The surface this antibody Fv covers is a helical face broken by a short loop, rich in lysine and dotted with leucine and isoleucine. It belongs to a sigma factor-like helix-turn-helix DNA-binding protein from Plesiomonas, and the sequence shown may be only one domain of it. Such a face offers a binder positive charge, greasy patches and small polar loop residues side by side. All structures and binding outcomes described here were computed by a prediction model; none was measured in a laboratory.

Target: MCDHSLISVFHKCFPALTENQAKCAYLYAKGLSSAQIAKIIGTSRQNIDKHLHASAKKMSTSLSNLRLSVPLDITLFMLQRLDKT
Starting binder, heavy chain (HC) then light chain (LC): VH: QVQLVQSGAEVKKPGSSVKVSCKASGGSIYDSYISWVRQAPGQGLEWMGGINIKYDWLNYAQKFQGRVTITADESTSTAYMELSSLRSEDTAVYYCARGSGYDDDDDDDDDDDTPIWGQGTTVTVSS VL: QSALTQPASVSASPGQSITISCTGTSSDVGDDNDFSWYQQHPGKAPKLLIFDNTRRPSGVSHRFSGSKSGNTASLTISGLQAEDEADYYCASEDLDDRWVFGTGTKVTVL

Here is the predicted structure of the unmutated complex.
């Protein structure tokens, strides 16, 4: 299976995240609420919040920063990693 | 009102495959997570996997990895679960379920937060 | 992968309260996993009663309450009624481990 989605590229930038943590963090950074993400994966908002906090910790950032400034930082990190490879 | 309607009962021989359908009536499954859960006679519930087409969120339970294939067809609002290499232990009722986000701040009119289950499909594998 | 452990059966008279336990191990469910509870009448699909350890979906009776202590979840049914006779399953929900269901408890109303 070949996965070239933007989520997969994001995950390669943050390999300490689990696949599901990367998906949640990516969607949150795109502006989806934890409630919206919960509906997407069929779980509770509380469970999503726990995974978002774990993701933010692994990425050395805050949850609010993940949503506000991190989309730009993520884009720049992805471009830098693609350019080097 | 959205309902999940599953295909009819099936009798299969060991070593064959079964494909169970789950059609959303009165709505779409495109942006919903659809789970598959089975229950052998007299036994408990066992999660098999699930899919959300819009967000490419596809998951399989480790026990079924390699034997189960979950797909969906947006145009017909139908999800499918195919289980291959059937054994007698696969005799069960197979359910699909649309999981909603579980958030109790929906005191408003939004019913999308209530999980919806299909009626179940009995699959019998006999030798 | 392991099922969560529940008592096989519980019975009580109408009007009494019962409590059903659901126990996993730290390796199976982790310390911060949340639990849900499902009710299943014979021949019917399961119905969600409790999520996030203690919360009730809209339309679920306040007679059902949930709690958690460590890796043990509990469902309490107060004021037992005849229609509460059913099978009850706990589940632990984790994005990485997906759903793990309990072994199930048959509730009999005398």

Numbering runs sequentially along each chain as shown, not by an antibody scheme. In the starting model, HC Y33, Y55 and W57 lay over a greasy strip of the target that included L27 and I41, while the HC N52 side chain hydrogen-bonded to the backbone of I40. HC Y102 sat on the target loop at T43 and S44. Acidic binder residues faced basic target ones: HC D103 paired with R45, HC D113 with K39 and LC D34 with K50. LC E93 reached T43, and LC L95 lay against N20, I41 and H51. This design was the first parent.

The HC Y102W + LC D94R variant was predicted to bind the target worse, and the parent was kept. Y102 had rested on target residues T43 and S44, while D94 only brushed H51. Neither replacement could be placed reliably. The arginine put positive charge where an acid had faced a basic surface, which may have counted against it, though the pair cannot be separated.

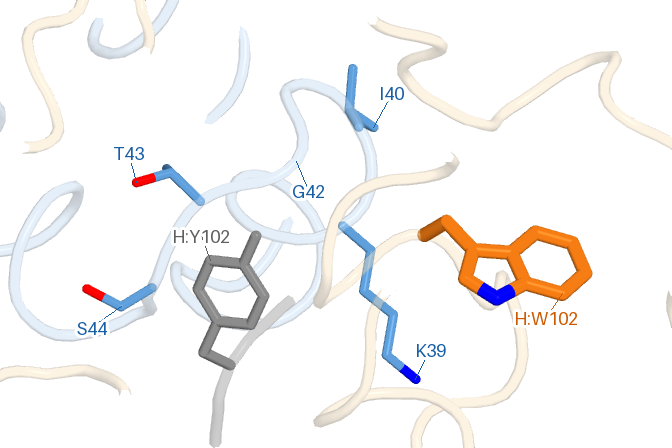
Close-up of HC Y102W laid onto the earlier design's pose, with the old side chain in gray, the new one in orange and target residues K39, I40, G42, T43 and S44 in blue. The close-ups each come from a single predicted structure, whose polar contacts are dashed; some don't hold up in repeat predictions, and the text doesn't count them.

Set against the same parent, HC N52L + LC D34N came out worse in the prediction and was dropped. The N52 side chain had hydrogen-bonded to the backbone of target I40, and D34 had bonded to Q46 and formed a salt bridge with K50. The new contacts were not resolved with any confidence. Leucine cannot hydrogen-bond through its side chain, a likely part of the loss.

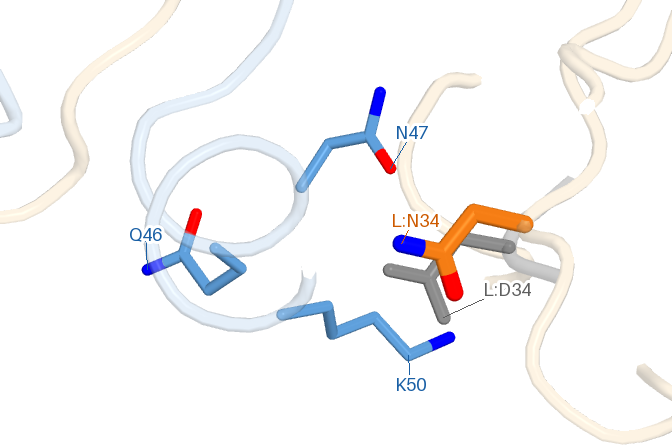
Close-up of LC D34N with target residues Q46, N47 and K50.

Here is what HC W57S + HC G99S did to this binder: it lowered the predicted affinity, so neither swap was carried forward. W57 had spread across N20, K23, L27 and I41 of the target; G99 lay at the edge, near G42. The model gave no dependable position for either serine. A small polar side chain probably could not replace the broad aromatic surface of tryptophan.

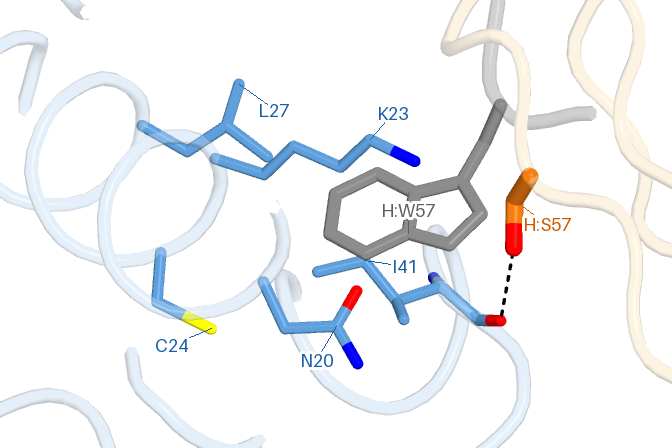
Close-up of HC W57S with target residues N20, K23, C24, L27 and I41.

The expectation from the modelling was that HC Y33E + HC D103V + LC D52E weakened binding, and the parent stood. Y33 had lain on target I41, D103 had paired with R45, and D52 had bonded to S44 while resting on Q46. What the new side chains touched remained unclear. Glutamate exchanged an aromatic ring for a charge beside greasy I41, a plausible cost, but three swaps came together and none can be blamed alone.

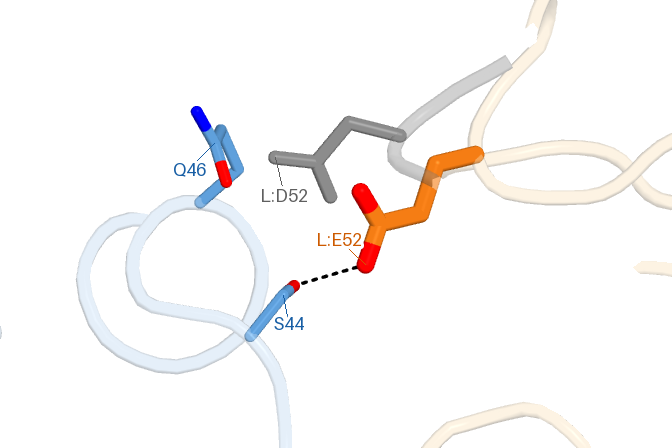
Close-up of LC D52E with target residues S44 and Q46.

Applied to the parent, HC Y33Q + LC N33Y was predicted to disfavor binding, and it was set aside. HC Y33 again gave up its place on target I41, this time to an uncharged polar side chain; LC N33 had only skimmed K50. The new arrangement was too uncertain to read. Losing the aromatic ring is the likelier reason, since glutamine is a poorer partner for isoleucine.

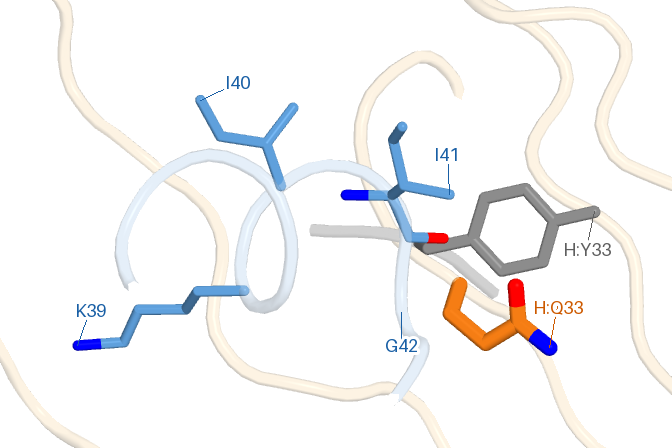
Close-up of HC Y33Q with target residues K39, I40, I41 and G42.

The HC N59W + LC L95I + LC D96L variant was predicted to bind worse and was not kept. N59 had grazed target N20. L95 had packed against N20, I41 and H51, with its backbone bonded to N20, and the D96 side chain had hydrogen-bonded to T18. No trustworthy contacts emerged for the replacements. Leucine at 96 could not supply that side-chain hydrogen bond, which may have contributed.

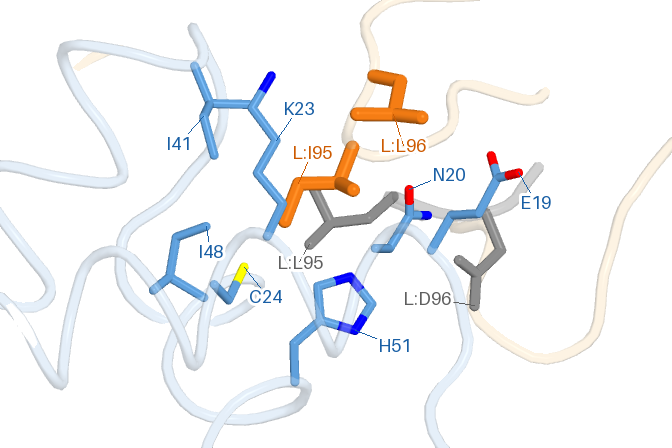
Close-up of LC L95I and D96L with target residues E19, N20, K23, C24, I41, I48 and H51.

Set against the parent, LC E93S + LC L95S came out far better in the prediction, and both serines were carried into a new parent. The binder settled in a shifted pose. S93 hydrogen-bonded to target T43 and N47, whereas S95 kept only a light touch on H51. HC Y33 now also reached G42, the backbone of HC D56 bonded to K23, and the HC W57 side chain bonded to the backbone of I41. In exchange, LC D34 lost its salt bridge with K50 and LC D52 its contacts with S44 and Q46. Two smaller side chains may have let the light chain sit differently, but the pair was not tested apart.

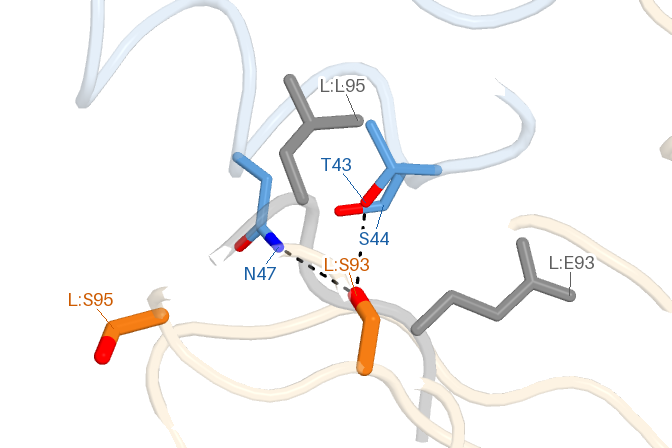
Close-up of LC L95S and E93S, the old binder laid onto the new pose, with target residues T43, S44 and N47.

Here is what HC D113W + LC D32A + LC S93K did to this binder: it lowered the predicted affinity by a wide margin, leaving the parent unchanged. In that parent, D113 only skirted target K39, D32 rested on K50 with a backbone hydrogen bond to it, and S93 bonded to T43 and N47. The new side chains had no settled placement. Lysine swapped a small hydroxyl for a long positive side chain in a neighborhood that already held K50, a probable drawback.

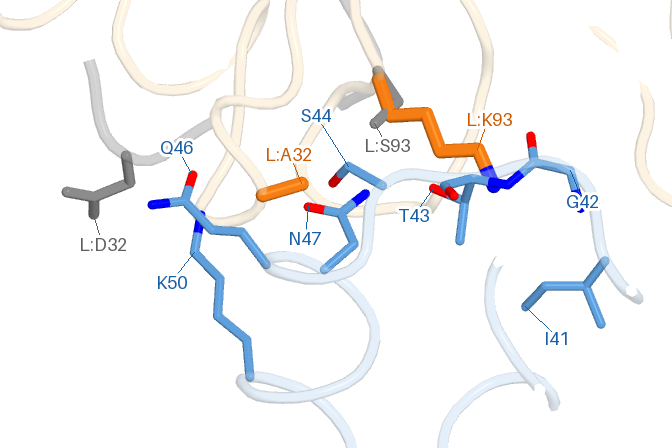
Close-up of LC S93K and D32A laid onto the earlier design's pose, with target residues I41, G42, T43, S44, Q46, N47 and K50.

The expectation was that HC Y55N + HC D106H + HC D109S weakened binding badly, and none of the three was kept. Y55 had covered target L27 and I40, D109 had paired with K39, and D106 had come near Q36. The modelled contacts of the variant were too doubtful to use. Asparagine removed an aromatic ring from a greasy patch, one likely contributor among the three.

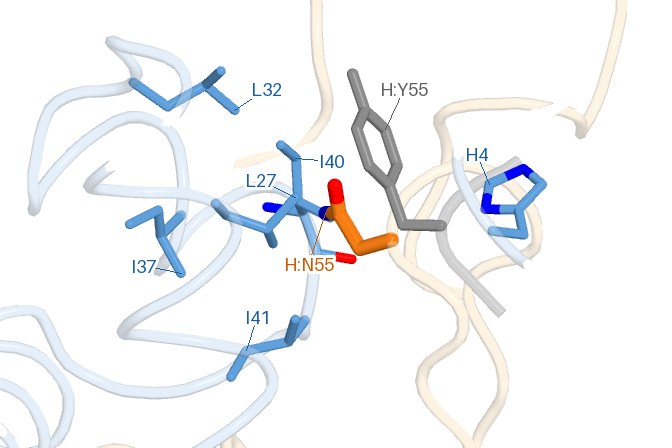
Close-up of HC Y55N laid onto the earlier design's pose, with target residues H4, L27, L32, I37, I40 and I41.

Applied to the parent, HC W57F + LC D34G + LC W99Q was predicted to favor binding, and all three swaps joined the parent. F57 stayed on target I41 but gave up N20, K23 and the side-chain hydrogen bond to the I41 backbone. G34 kept its backbone bond to Q46 without the former packing on S44 and Q46. Q99 made no lasting contact where W99 had touched G42 and T43. Elsewhere, HC Y102 settled on T43 and S44 and HC D104 on Q36, while LC S93 lost N47. These mixed exchanges do not explain the gain.

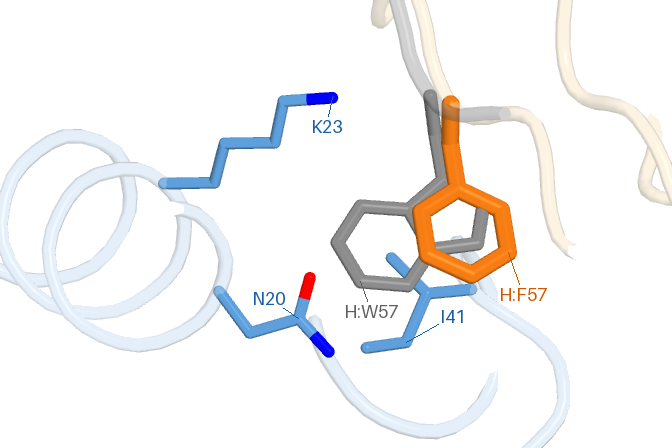
Close-up of HC W57F with target residues N20, K23 and I41.

The HC I53Q + HC D113R + LC N53T variant was predicted to bind better, and its swaps were carried forward as well. Position 53 of the heavy chain had no lasting contact before or after, and LC T53 merely approached target Q46. R113 still lay against K39, though now with like charge. In a shifted pose, HC Y102 reached L32 and Q36 and left T43, HC D106 gained a salt bridge with K39, and HC S100 let go of K39. The contacts do not single out a cause; an arginine beside a lysine would not be expected to help by itself.

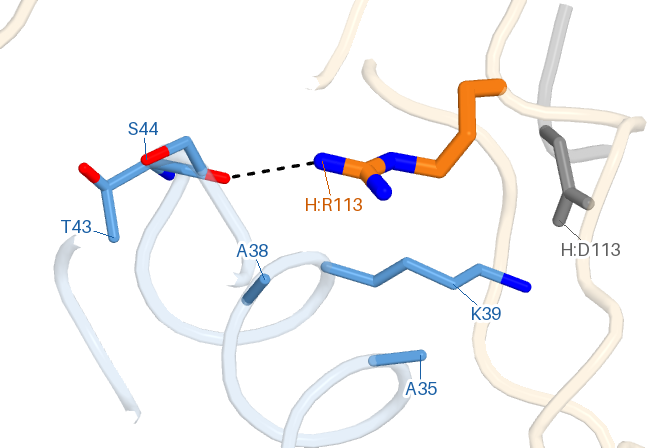
Close-up of HC D113R with target residues A35, A38, K39, T43 and S44.

Set against this newer parent, HC F57L + LC G34N + LC S93A came out far worse in the prediction and was discarded. L57 moved from target I41 to K23. N34 bonded to Q46 through its side chain, but the backbone bonds of G34 to S44 and N47 were gone. A93 only skimmed T43, S44 and N47. HC Y102 swung from L32 and Q36 back to T43 and S44, and HC R113 left K39. Alanine has no hydroxyl to bond with T43, which may be part of the reason.

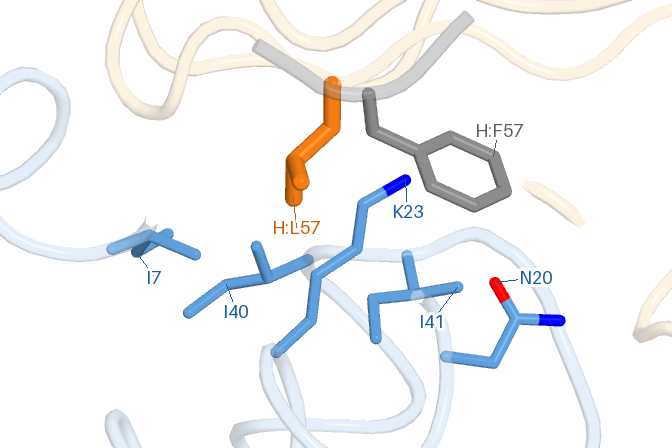
Close-up of HC F57L with target residues I7, N20, K23, I40 and I41.

Here is what HC D56Q + HC F57W + HC D103Q did to this binder: it left the predicted affinity about the same, so the parent was retained. Q56 kept the backbone hydrogen bond to target K23 but no longer rested on H4. W57 covered N20 and K23 as well as I41, and position 103 stayed at the fringe near Q36. Both residues at 57 are aromatic, which may be why this swap was tolerated.

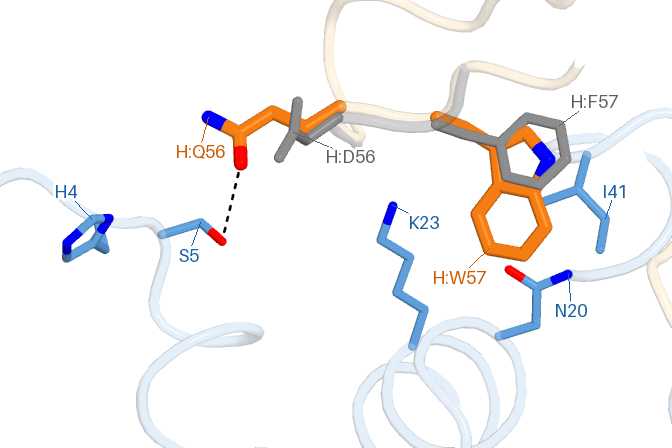
Close-up of HC F57W and D56Q with target residues H4, S5, N20, K23 and I41.

The expectation was that HC Y55P + LC N33L weakened binding severely, and the parent was kept. P55 held target L27 and I40 and even touched I7, so lost contact there does not explain the result. LC L33 only neared Q46 and N47, whereas N33 had packed on N47 and hydrogen-bonded to K50. The missing aromatic ring at HC 55 is a possible factor, not an isolated one.

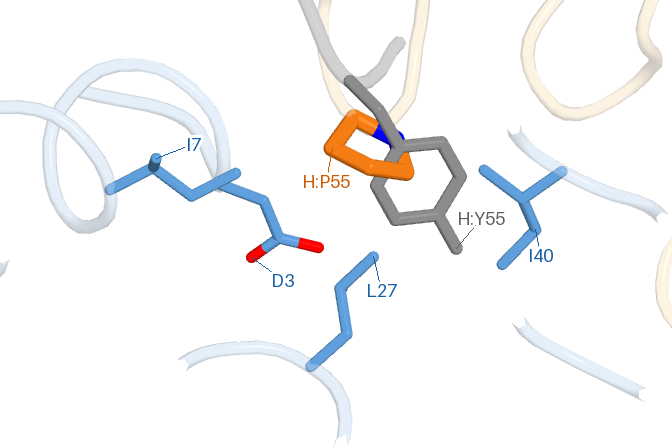
Close-up of HC Y55P with target residues D3, I7, L27 and I40.

Applied to the parent, HC Y33F + LC D96N was predicted to be neutral for binding, and it was not adopted. F33 remained on target I41 and G42 and added I40. N96 kept the backbone hydrogen bond to N20. Phenylalanine retains the ring of tyrosine without its hydroxyl, so the ring probably matters more here.

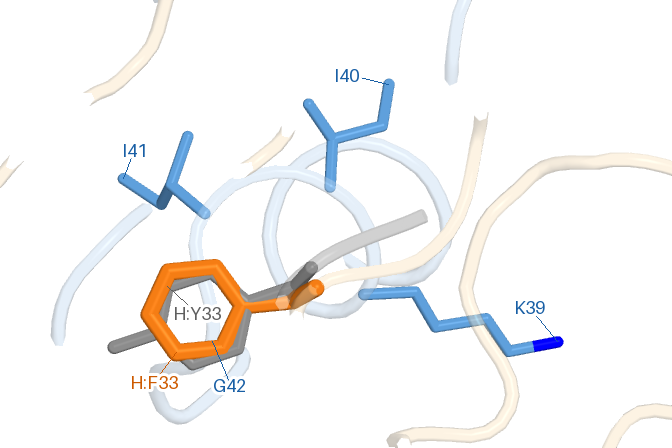
Close-up of HC Y33F with target residues K39, I40, I41 and G42.

The HC K54S + HC D106F + LC G34T variant was predicted to bind far worse, and none of it was kept. K54 had only neared target H4. F106 lost the salt bridge with K39, and T34 lost the backbone bonds to S44 and N47. The pose shifted: HC Y102 returned to T43 and S44, HC R113 left K39, and LC N33 bonded to S44. The added side chain at LC 34 may have kept the backbone from its former contacts.

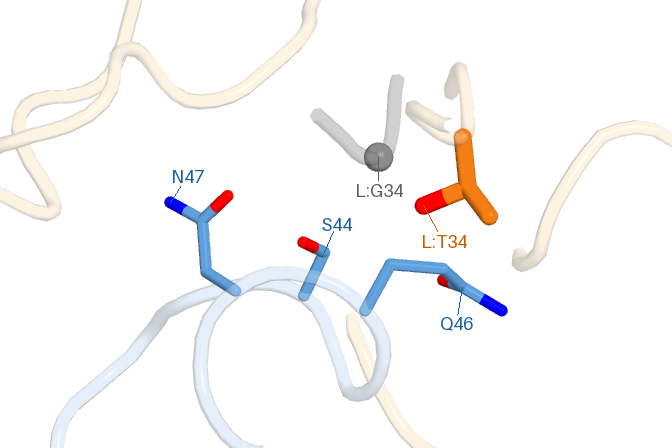
Close-up of LC G34T with target residues S44, Q46 and N47.

Set against the parent, HC D56S + LC T53F + LC D97F came out about the same in the prediction, and the parent remained. S56 gave up target H4 and K23, and F53 found no lasting contact. F97 replaced hydrogen bonds to N20 and H51 with packing that ran from N20 and C24 across I41 to I48 and H51. HC Y102 left L32 and Q36 for T43, and HC D106 lost K39. The broad aromatic packing of F97 may have offset such losses.

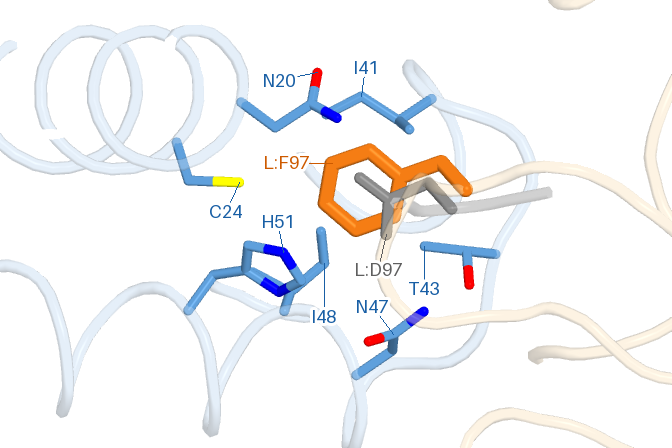
Close-up of LC D97F with target residues N20, C24, I41, T43, N47, I48 and H51.

Here is what HC Y102P + LC D32F did to this binder: it kept the predicted affinity roughly unchanged, and the parent was not replaced. P102 lay on target I40 instead of L32 and Q36, and F32 lost K50. HC D106 no longer paired with K39, and LC N33 traded N47 and K50 for Q46. New hydrogen bonds to N47, from the LC D94 backbone and the LC D97 side chain, may have compensated.

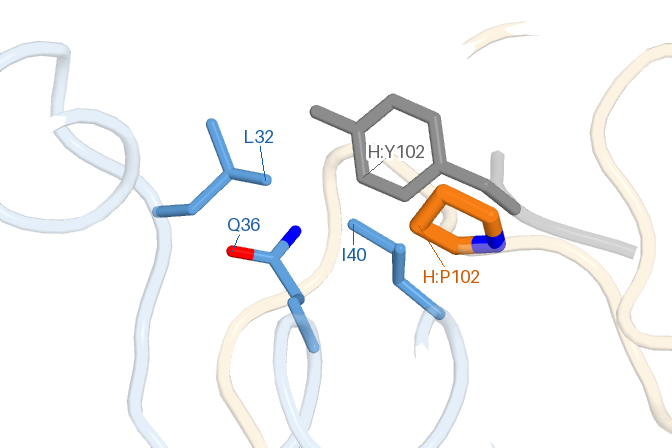
Close-up of HC Y102P with target residues L32, Q36 and I40.

The best design overall was therefore the parent that carried HC I53Q, W57F and D113R with LC D34G, N53T, E93S, L95S and W99Q. It was predicted to bind far better than the start, with moderate confidence in its interface.

Final binder, heavy chain then light chain: VH: QVQLVQSGAEVKKPGSSVKVSCKASGGSIYDSYISWVRQAPGQGLEWMGGINQKYDFLNYAQKFQGRVTITADESTSTAYMELSSLRSEDTAVYYCARGSGYDDDDDDDDDDRTPIWGQGTTVTVSS VL: QSALTQPASVSASPGQSITISCTGTSSDVGDDNGFSWYQQHPGKAPKLLIFDTTRRPSGVSHRFSGSKSGNTASLTISGLQAEDEADYYCASSDSDDRQVFGTGTKVTVL

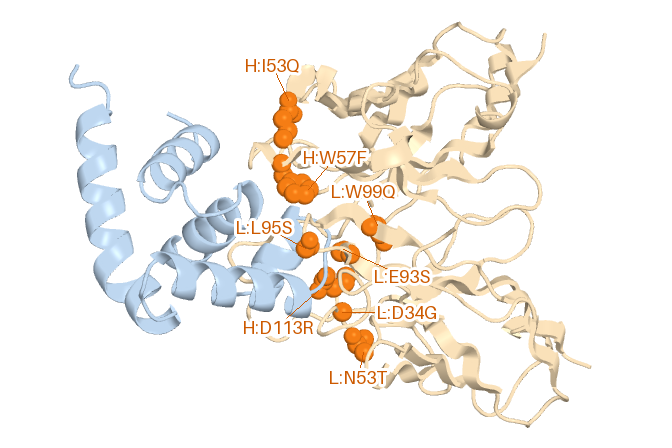
The whole final complex, with the target in pale blue, the binder in pale orange and the side chains that differ from the start as orange spheres.

For this target, the predictions favored an aromatic heavy-chain patch over the greasy strip. HC 33 suited tyrosine or phenylalanine against I41, and variants with glutamate or glutamine there fared worse. HC 57 accepted phenylalanine or tryptophan; serine and leucine appeared only in losing combinations. Tyrosine at HC 55, over L27 and I40, was best left alone, since both variants that changed it fell far behind. HC N52, whose side chain bonded to the I40 backbone, also looked worth keeping.

On the light chain, a small hydroxyl residue at 93 suited T43 and N47, while lysine and alanine accompanied large losses. Serine at 95 came with the large gain but was never separated from S93. Glycine at 34 let the backbone meet S44 and N47, and larger residues there accompanied marked losses. At 96, asparagine did as well as aspartate; leucine appeared in a worse variant.

Acidic residues such as HC D106 and D110 could pair with K39, but charge was no simple rule: R113 belonged to an improved design, and the D106 pairing disappeared in two variants predicted to be neutral. HC 102 also tolerated proline in one pairing. The predictions thus advise keeping the aromatic patch and the small light-chain contacts, avoiding charged or small polar replacements over the greasy strip, and treating any lesson drawn from joint swaps as provisional.